Q: What is the target, and how does the starting design sit on it?

A: The target is a DUF3253 domain-containing protein from Micrococcaceae, possibly just one domain of it. The binder is an antibody Fv, numbered sequentially along each chain. Every structure and change in binding here comes from computation, not measurement.

Target: MGERIRATIRSLLSHRANTSICPSDVARIVGGPDEGWRKCMGQVRQIAAALAVQGEVVATQNGEPVEADGVKGPIRIRRRHPGE

Starting design: VH: QVQLVESGGGVVKPGGSLRVSCVVSGFTSNNPVMHWVRQAPGKGLEWVSSIRVDGSRKNYAESVKGRFTISRDNAKNSLYLQMNSLRAEDTAVYYCARLLIIGDYYITLDPWGQGTLVTVSS VL: QAVVTQPPSVSGAPGQRVIISCTGSGSDIGADKNVHWYQQLPGTAPKLLIYGDNKRPSGVPDRFSGSKSGTSASLAITGLQAEDEADYYCQSFESATRAVFGGGTKLTVL

Predicted structure:
Amino acid sequence: MGERIRATIRSLLSHRANTSICPSDVARIVGGPDEGWRKCMGQVRQIAAALAVQGEVVATQNGEPVEADGVKGPIRIRRRHPGE
Amino acid sequence: QVQLVESGGGVVKPGGSLRVSCVVSGFTSNNPVMHWVRQAPGKGLEWVSSIRVDGSRKNYAESVKGRFTISRDNAKNSLYLQMNSLRAEDTAVYYCARLLIIGDYYITLDPWGQGTLVTVSS
Amino acid sequence: QAVVTQPPSVSGAPGQRVIISCTGSGSDIGADKNVHWYQQLPGTAPKLLIYGDNKRPSGVPDRFSGSKSGTSASLAITGLQAEDEADYYCQSFESATRAVFGGGTKLTVL
Repeated sequence: MGERIRATIRSLLSHRANTSICPSDVARIVGGPDEGWRKCMGQVRQIAAALAVQGEVVATQNGEPVEADGVKGPIRIRRRHPGE
Repeated sequence: QVQLVESGGGVVKPGGSLRVSCVVSGFTSNNPVMHWVRQAPGKGLEWVSSIRVDGSRKNYAESVKGRFTISRDNAKNSLYLQMNSLRAEDTAVYYCARLLIIGDYYITLDPWGQGTLVTVSS
Repeated sequence: QAVVTQPPSVSGAPGQRVIISCTGSGSDIGADKNVHWYQQLPGTAPKLLIYGDNKRPSGVPDRFSGSKSGTSASLAITGLQAEDEADYYCQSFESATRAVFGGGTKLTVL
């Protein structure tokens, strides 16, 4: 599950049109279209946080960097910009 | 193989200041987050502070916010905790610990240093 | 802010099984939060024992096992040995940069 989530984040963000994504975009791909995707949301946030501390992505809330696994409410995940 | 060694502990009066240090040794190129965790005598572990590898994103426990400052010097493989306005309740062994990422998604604290004792006493 | 609770002590005889619990509020321990366990032998630093709820690092005997259900996690020690006498802490992350520890459990081998 974790490797599939990580790969999905990387795949979605590799597309130039995707300036950012939300955790549910990833969860719906990995967990399926029904209620199953909601159970993946915590794992998606945890993996986004791990990618963030490795310097690969940035999680944001209202445009400000946050810890993906440490905040409540909607977040976005984006590529880390040069110099960040 | 990676080892963490704390130093700089000692006895200080309430209201005083002290800086503790942690040196990372062994061959490693990746310490993405470093943490300070303390343990008062006969008590449990209490998380104190963390800092990312680039010196950004400093975090503090509420009990120390405004009094303690975490920093790091990557050229010296060193982590620091500047402790000001010390109180008796800050008496503890101070450990540094490294965030380890396993399999690109499990995070944990490994390894830990041996600790350095800070005693705040009149 | 997060509160993670452990019993203050447990005991068992050599060869027995003991279980140490770790319970938090839903945001601290739940389906989406991993629990890690540390062993602290007297006079020493904590050492990683279990990570990711149930995973053993290299060198940790298989008589140590972890599990998680709901907002509760457990460390089981089977075949109890005298050298298992130590303090045991569970830990979770509020985030990768903010850790939360349980209060610790002293294991006494009778």

The model finds no convincing placement for this first parent, the design against which variants are judged.

Q: What happens with VH R52D and L99I, plus VL E94I?

A: Computed binding goes down. The mutations reverse a charge in CDR-H2, reshape a hydrophobic side chain in CDR-H3 and remove an acid from CDR-L3. Neither design docks reliably, so contacts cannot explain the drop.

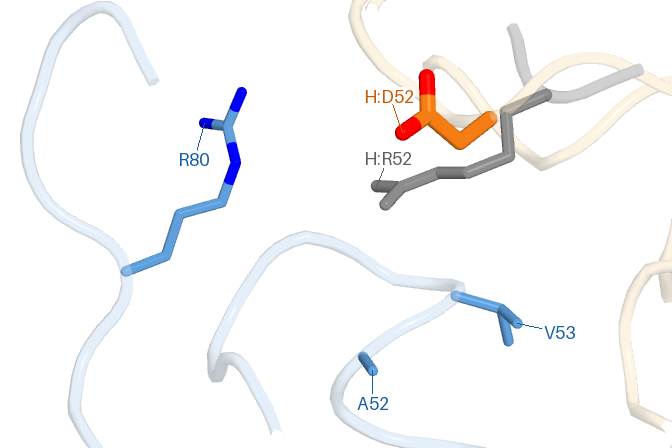
VH R52D is shown near target A52, V53 and R80, with the old side chain gray, the new one orange and target residues blue. Throughout, dashed lines are the polar contacts of just the one model drawn; a bond that most other predictions lack is treated as absent in the text.

Q: What about VH Y105F and I107F, both in CDR-H3?

A: Predicted binding is greatly improved, and this variant becomes the parent. A well-defined pose appears. VH F105 lies against target Q43, Q46 and I47, with a backbone hydrogen bond to Q46, while VH F107 covers target Q46, A49 and A50. Small alanines plausibly leave room on this helix for a flat, nonpolar ring, though the two mutations share the credit.

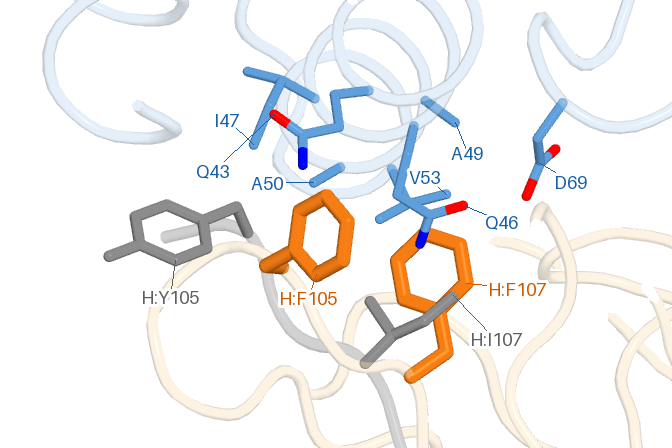
VH Y105F and I107F are shown with target Q43, Q46, I47, A49 and A50.

Q: How do VH V33T, R57K and F105M fare?

A: They are predicted to be very harmful together, and the pose becomes uncertain. In the parent, VH V33 in CDR-H1 touches target V53, and VH R57 in CDR-H2 lies along target P65 and V66, hydrogen bonding to the V66 backbone and pairing with E67. A more polar threonine, a lysine with fewer hydrogen-bond donors or a flexible methionine could each contribute.

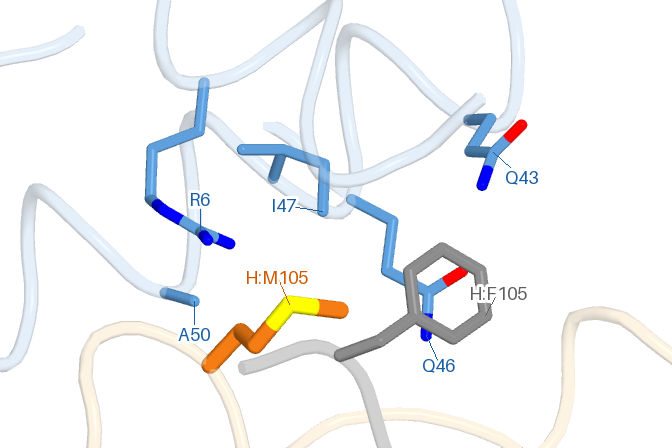
VH F105M is shown with target R6, Q43, Q46, I47 and A50.

Q: And VH V53N, F105Y and F107I?

A: This variant is far inferior by the score, with no dependable pose. VH V53 only grazes the target's own V53 in the parent. The other mutations restore the starting CDR-H3, so giving up the phenylalanine pair is a likely explanation.

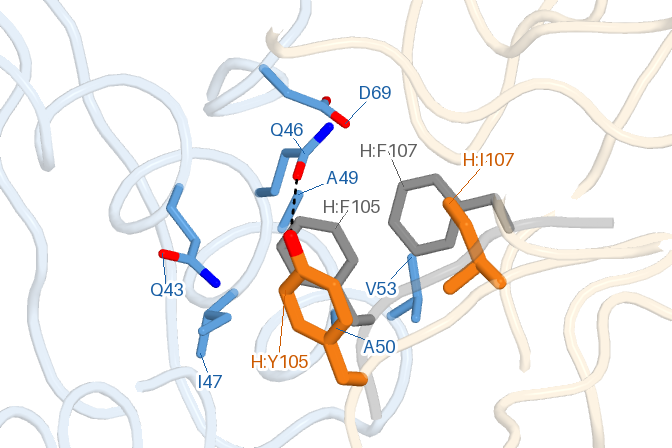
VH F105Y and F107I are shown with target Q43, Q46, I47, A49 and A50.

Q: Suppose VH F105Y comes with VL A96F?

A: Computed binding goes down sharply, and the model cannot settle on a placement. The parent's VL A96, in CDR-L3, makes a backbone hydrogen bond to target D69. A bulky ring might crowd that approach, or the tyrosine hydroxyl might fit poorly near target I47.

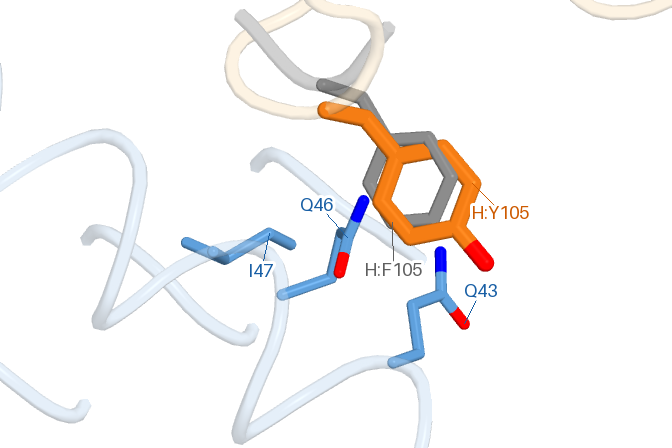
VH F105Y is shown with target Q43, Q46 and I47.

Q: What do VH P32K and VL S95I do?

A: They make the design much less likely to bind, by the model. VH P32 rests on target V53, whereas the lysine only brushes Q54. VL residue 95 shifts from target E67 to D69, and VH R52 loses its V53 contact and its E67 salt bridge. A charge by the hydrophobic patch and a greasy group by the acidic loop both look mismatched.

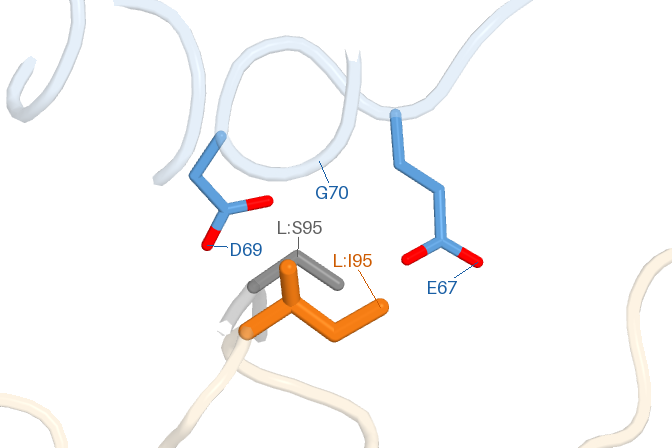
VL S95I is shown with target E67, D69 and G70.

Q: What about VH R57I and I101S with VL K33N?

A: Predicted binding is greatly reduced, leaving no trustworthy pose. Three interactions are at stake: VH R57 with the target's P65–E67 stretch, VH I101 in CDR-H3 against target Q54, and the hydrogen bond from VL K33 in CDR-L1 to the target D69 backbone. Two positive charges disappear beside an acidic loop, but no single mutation can be blamed.

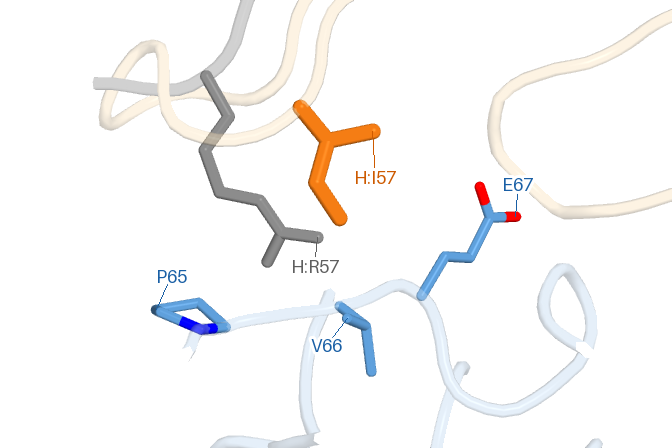
VH R57I is shown with target P65, V66 and E67.

Q: How does VH R57K combine with F107Y?

A: The pair is predicted to be strongly harmful. The lysine holds no lasting contact where arginine gripped the target loop. VH Y107 still touches target Q46 but leaves A49 and A50 and hydrogen bonds to D69. VH R52 loses its salt bridge to target E67 and ends up near the like-charged R80.

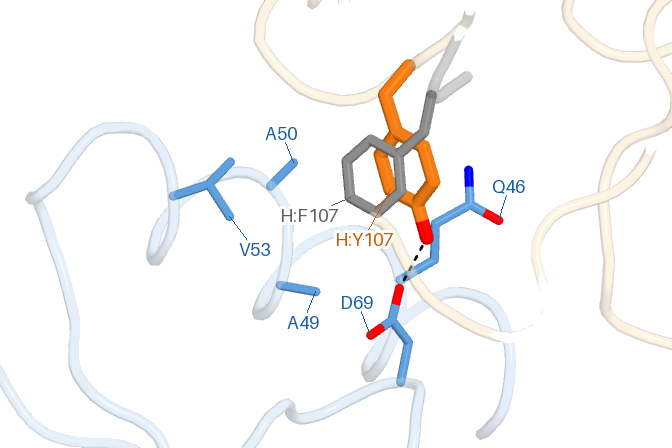
VH F107Y is shown with target Q46, A49, A50, V53 and D69.

Q: And VH R57S with F107Y?

A: Computed binding goes down, though less steeply. The serine scarcely reaches target E67, and the tyrosine again trades the two target alanines for D69. That repeat suggests the hydroxyl draws the ring off the nonpolar patch toward a polar partner.

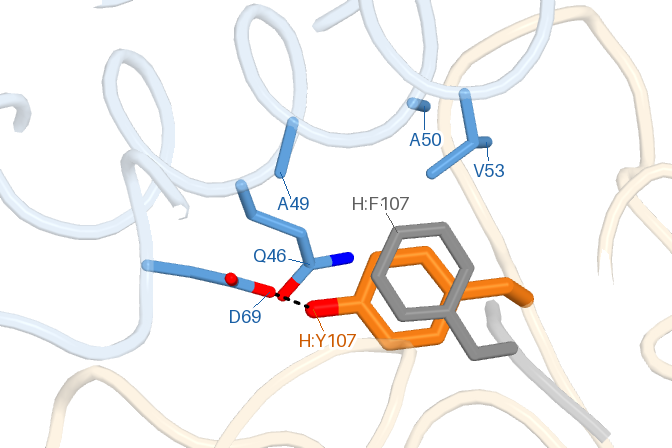
VH F107Y, from the variant carrying R57S, is shown with target Q46, A49, A50, V53 and D69.

Q: What comes of VH R52H and I101F?

A: By the score, the result is far inferior, and no clear pose survives. In the parent, VH R52 hydrogen bonds to the target A52 backbone, touches V53 and pairs with E67. Histidine probably lacks the reach and charge for this, and phenylalanine may be too large where VH I101 meets target Q54.

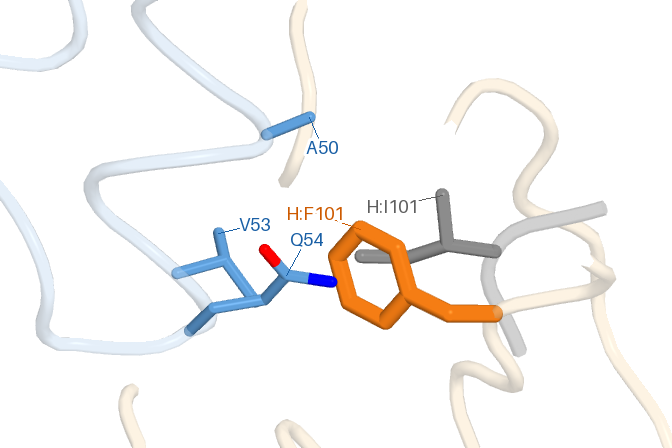
VH I101F is shown with target A50, V53 and Q54.

Q: What about VH D104T and VL A96R?

A: The model rates this variant much less likely to bind and cannot place it reliably. VH D104, in CDR-H3, sits against target R6 in the parent, so threonine removes a complementary charge. Arginine might seem suited to target D69, but its bulk could disrupt the backbone hydrogen bond that VL A96 makes there.

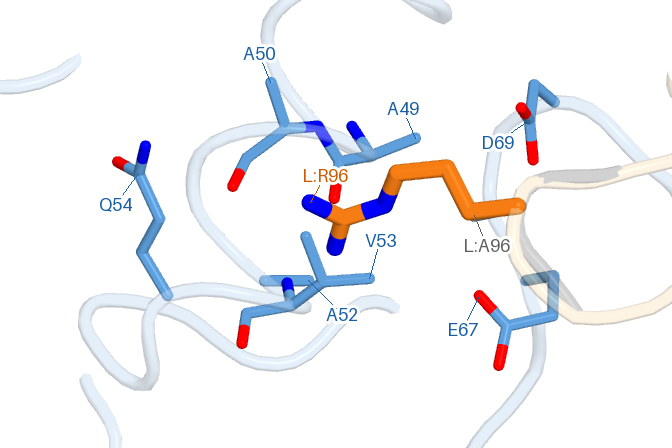
VL A96R is shown laid onto the parent's pose, with target residues including V53, E67 and D69.

Q: How about VH V53I and D104Y with VL E94Q?

A: Predicted binding is essentially unchanged, and the parent stays. VH residue 53 and VL residue 94 remain on the fringe. VH Y104 lies against target E3 and R6, so an acid there appears dispensable. VL S95 gains a hydrogen bond to target E67 while VH R52 loses its salt bridge to it, changes that may offset each other.

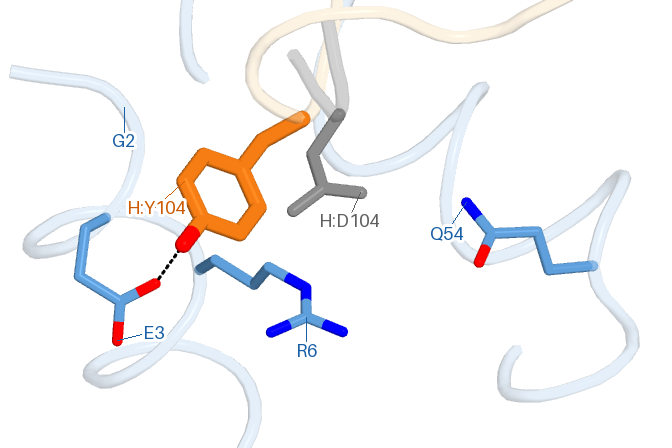
VH D104Y is shown with target G2, E3, R6 and Q54.

Q: What happens with VH F105G and VL E94L?

A: Computed binding goes up, making this the new parent. Glycine gives up the ring's packing but keeps the backbone hydrogen bond to target Q46. VH I101 gains contact with target V53 and VH D104 with G2, although VH R52 loses its V53 and E67 contacts. VL L94, like the glutamate, only skims target D69 and G70. Glycine may let CDR-H3 settle differently, or removing an acid near D69 may ease repulsion.

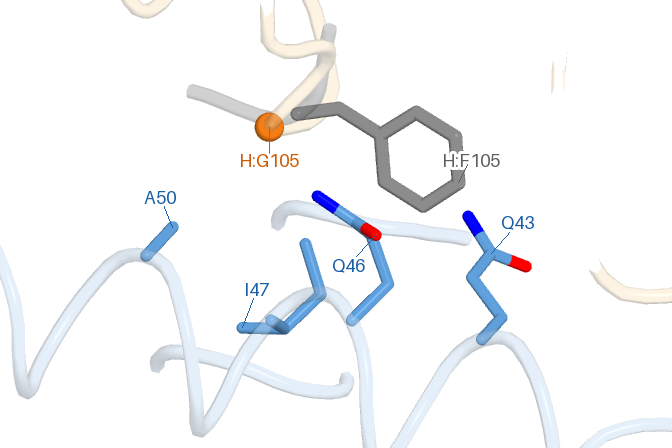
VH F105G is shown with target Q43, Q46, I47 and A50.

Q: And VH G105F with F107Y?

A: Predicted binding is reduced by a wide margin. VH F105 touches target G2, E3 and I47, while VH I101 loses A50. VH Y107 once more abandons target A49 and A50 for D69. Since an earlier parent accommodated F105, and every Y107 variant so far scores lower, the tyrosine is the stronger suspect.

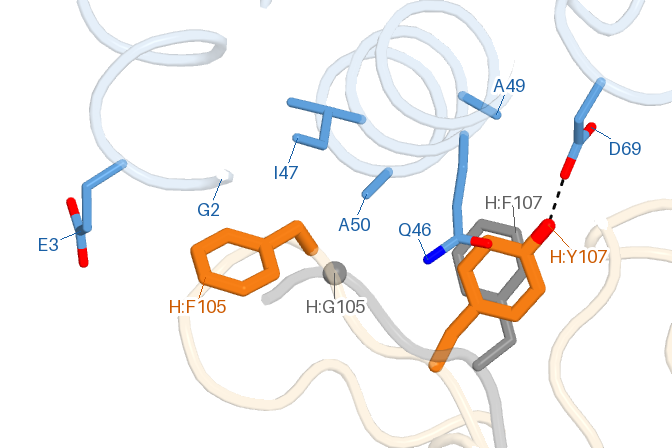
VH G105F and F107Y are shown with target G2, E3, Q46, I47, A49, A50 and D69.

Q: What do VH R57I, L100A and T108V do?

A: Together they are predicted to be helpful, and all three carry forward into a new parent. Isoleucine loses arginine's hydrogen bond to the target P65 backbone but still packs against E67. VH residues 100 and 108 make no consistent target contact before or after, so they may act by shaping CDR-H3, where D104 gains a hydrogen bond to the target G2 backbone. The contacts leave the gain largely unexplained, but R57I, earlier part of a losing variant, is tolerated here.

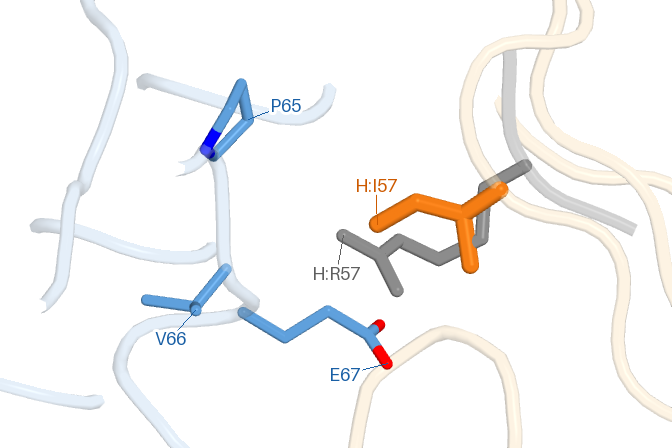
VH R57I is shown with target P65, V66 and E67.

Q: What about VL L94F and S95D?

A: Computed binding goes down a long way, so the parent stays. VL residue 94 remains peripheral. VL S95 hydrogen bonds to target E67, whereas aspartate puts a negative charge beside it and against D69, making repulsion the likely problem. VH V33 also loses target V53, and VH G105 its bond to Q46.

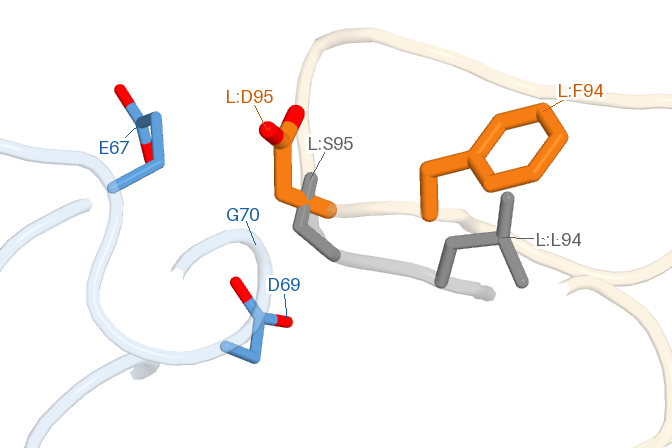
VL L94F and S95D are shown with target E67, D69 and G70.

Q: Which design is best overall?

A: The one carrying VH R57I, L100A, Y105G, I107F and T108V with VL E94L. Its predicted binding is far better than the starting design's, and its modelled interface is confident.

Final design: VH: QVQLVESGGGVVKPGGSLRVSCVVSGFTSNNPVMHWVRQAPGKGLEWVSSIRVDGSIKNYAESVKGRFTISRDNAKNSLYLQMNSLRAEDTAVYYCARLAIIGDGYFVLDPWGQGTLVTVSS VL: QAVVTQPPSVSGAPGQRVIISCTGSGSDIGADKNVHWYQQLPGTAPKLLIYGDNKRPSGVPDRFSGSKSGTSASLAITGLQAEDEADYYCQSFLSATRAVFGGGTKLTVL

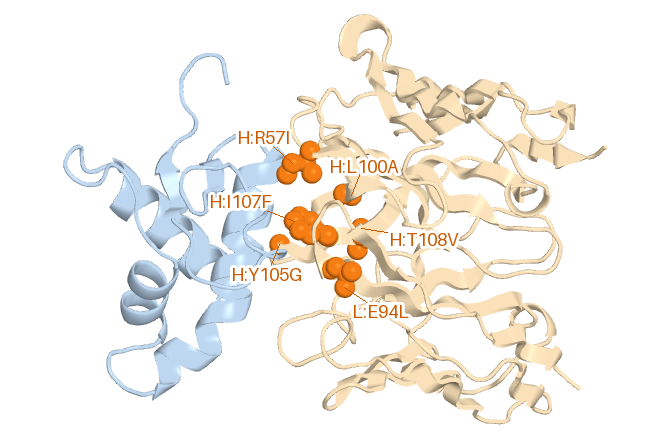
The whole final complex is shown with the target pale blue, the binder pale orange and side chains that differ from the start as orange spheres.

Q: What does this target want from a binder?

A: The predictions favor nonpolar cover for the target's helical patch around A49, A50 and V53. Phenylalanine at VH 107 is central, supported by isoleucine at VH 101 and the compact VH P32 and V33. VH 105 bonds to target Q46 through its backbone, so glycine suffices. VH R52 reaches the target A52 backbone, and VH D104 pairs with target R6, though tyrosine also appears acceptable there.

At the target's acidic E67–G70 loop, the predictions favor hydrogen-bond donors: VL S95 and T97 for E67, and VL K33 and R98 for the backbones of D69 and G70. VH 57 can simply pack against E67 with isoleucine.

They disfavor tyrosine at VH 107, an acid or isoleucine at VL 95, bulk at VL 96 and replacement of VH R52, although each of these warnings rests on variants with several mutations.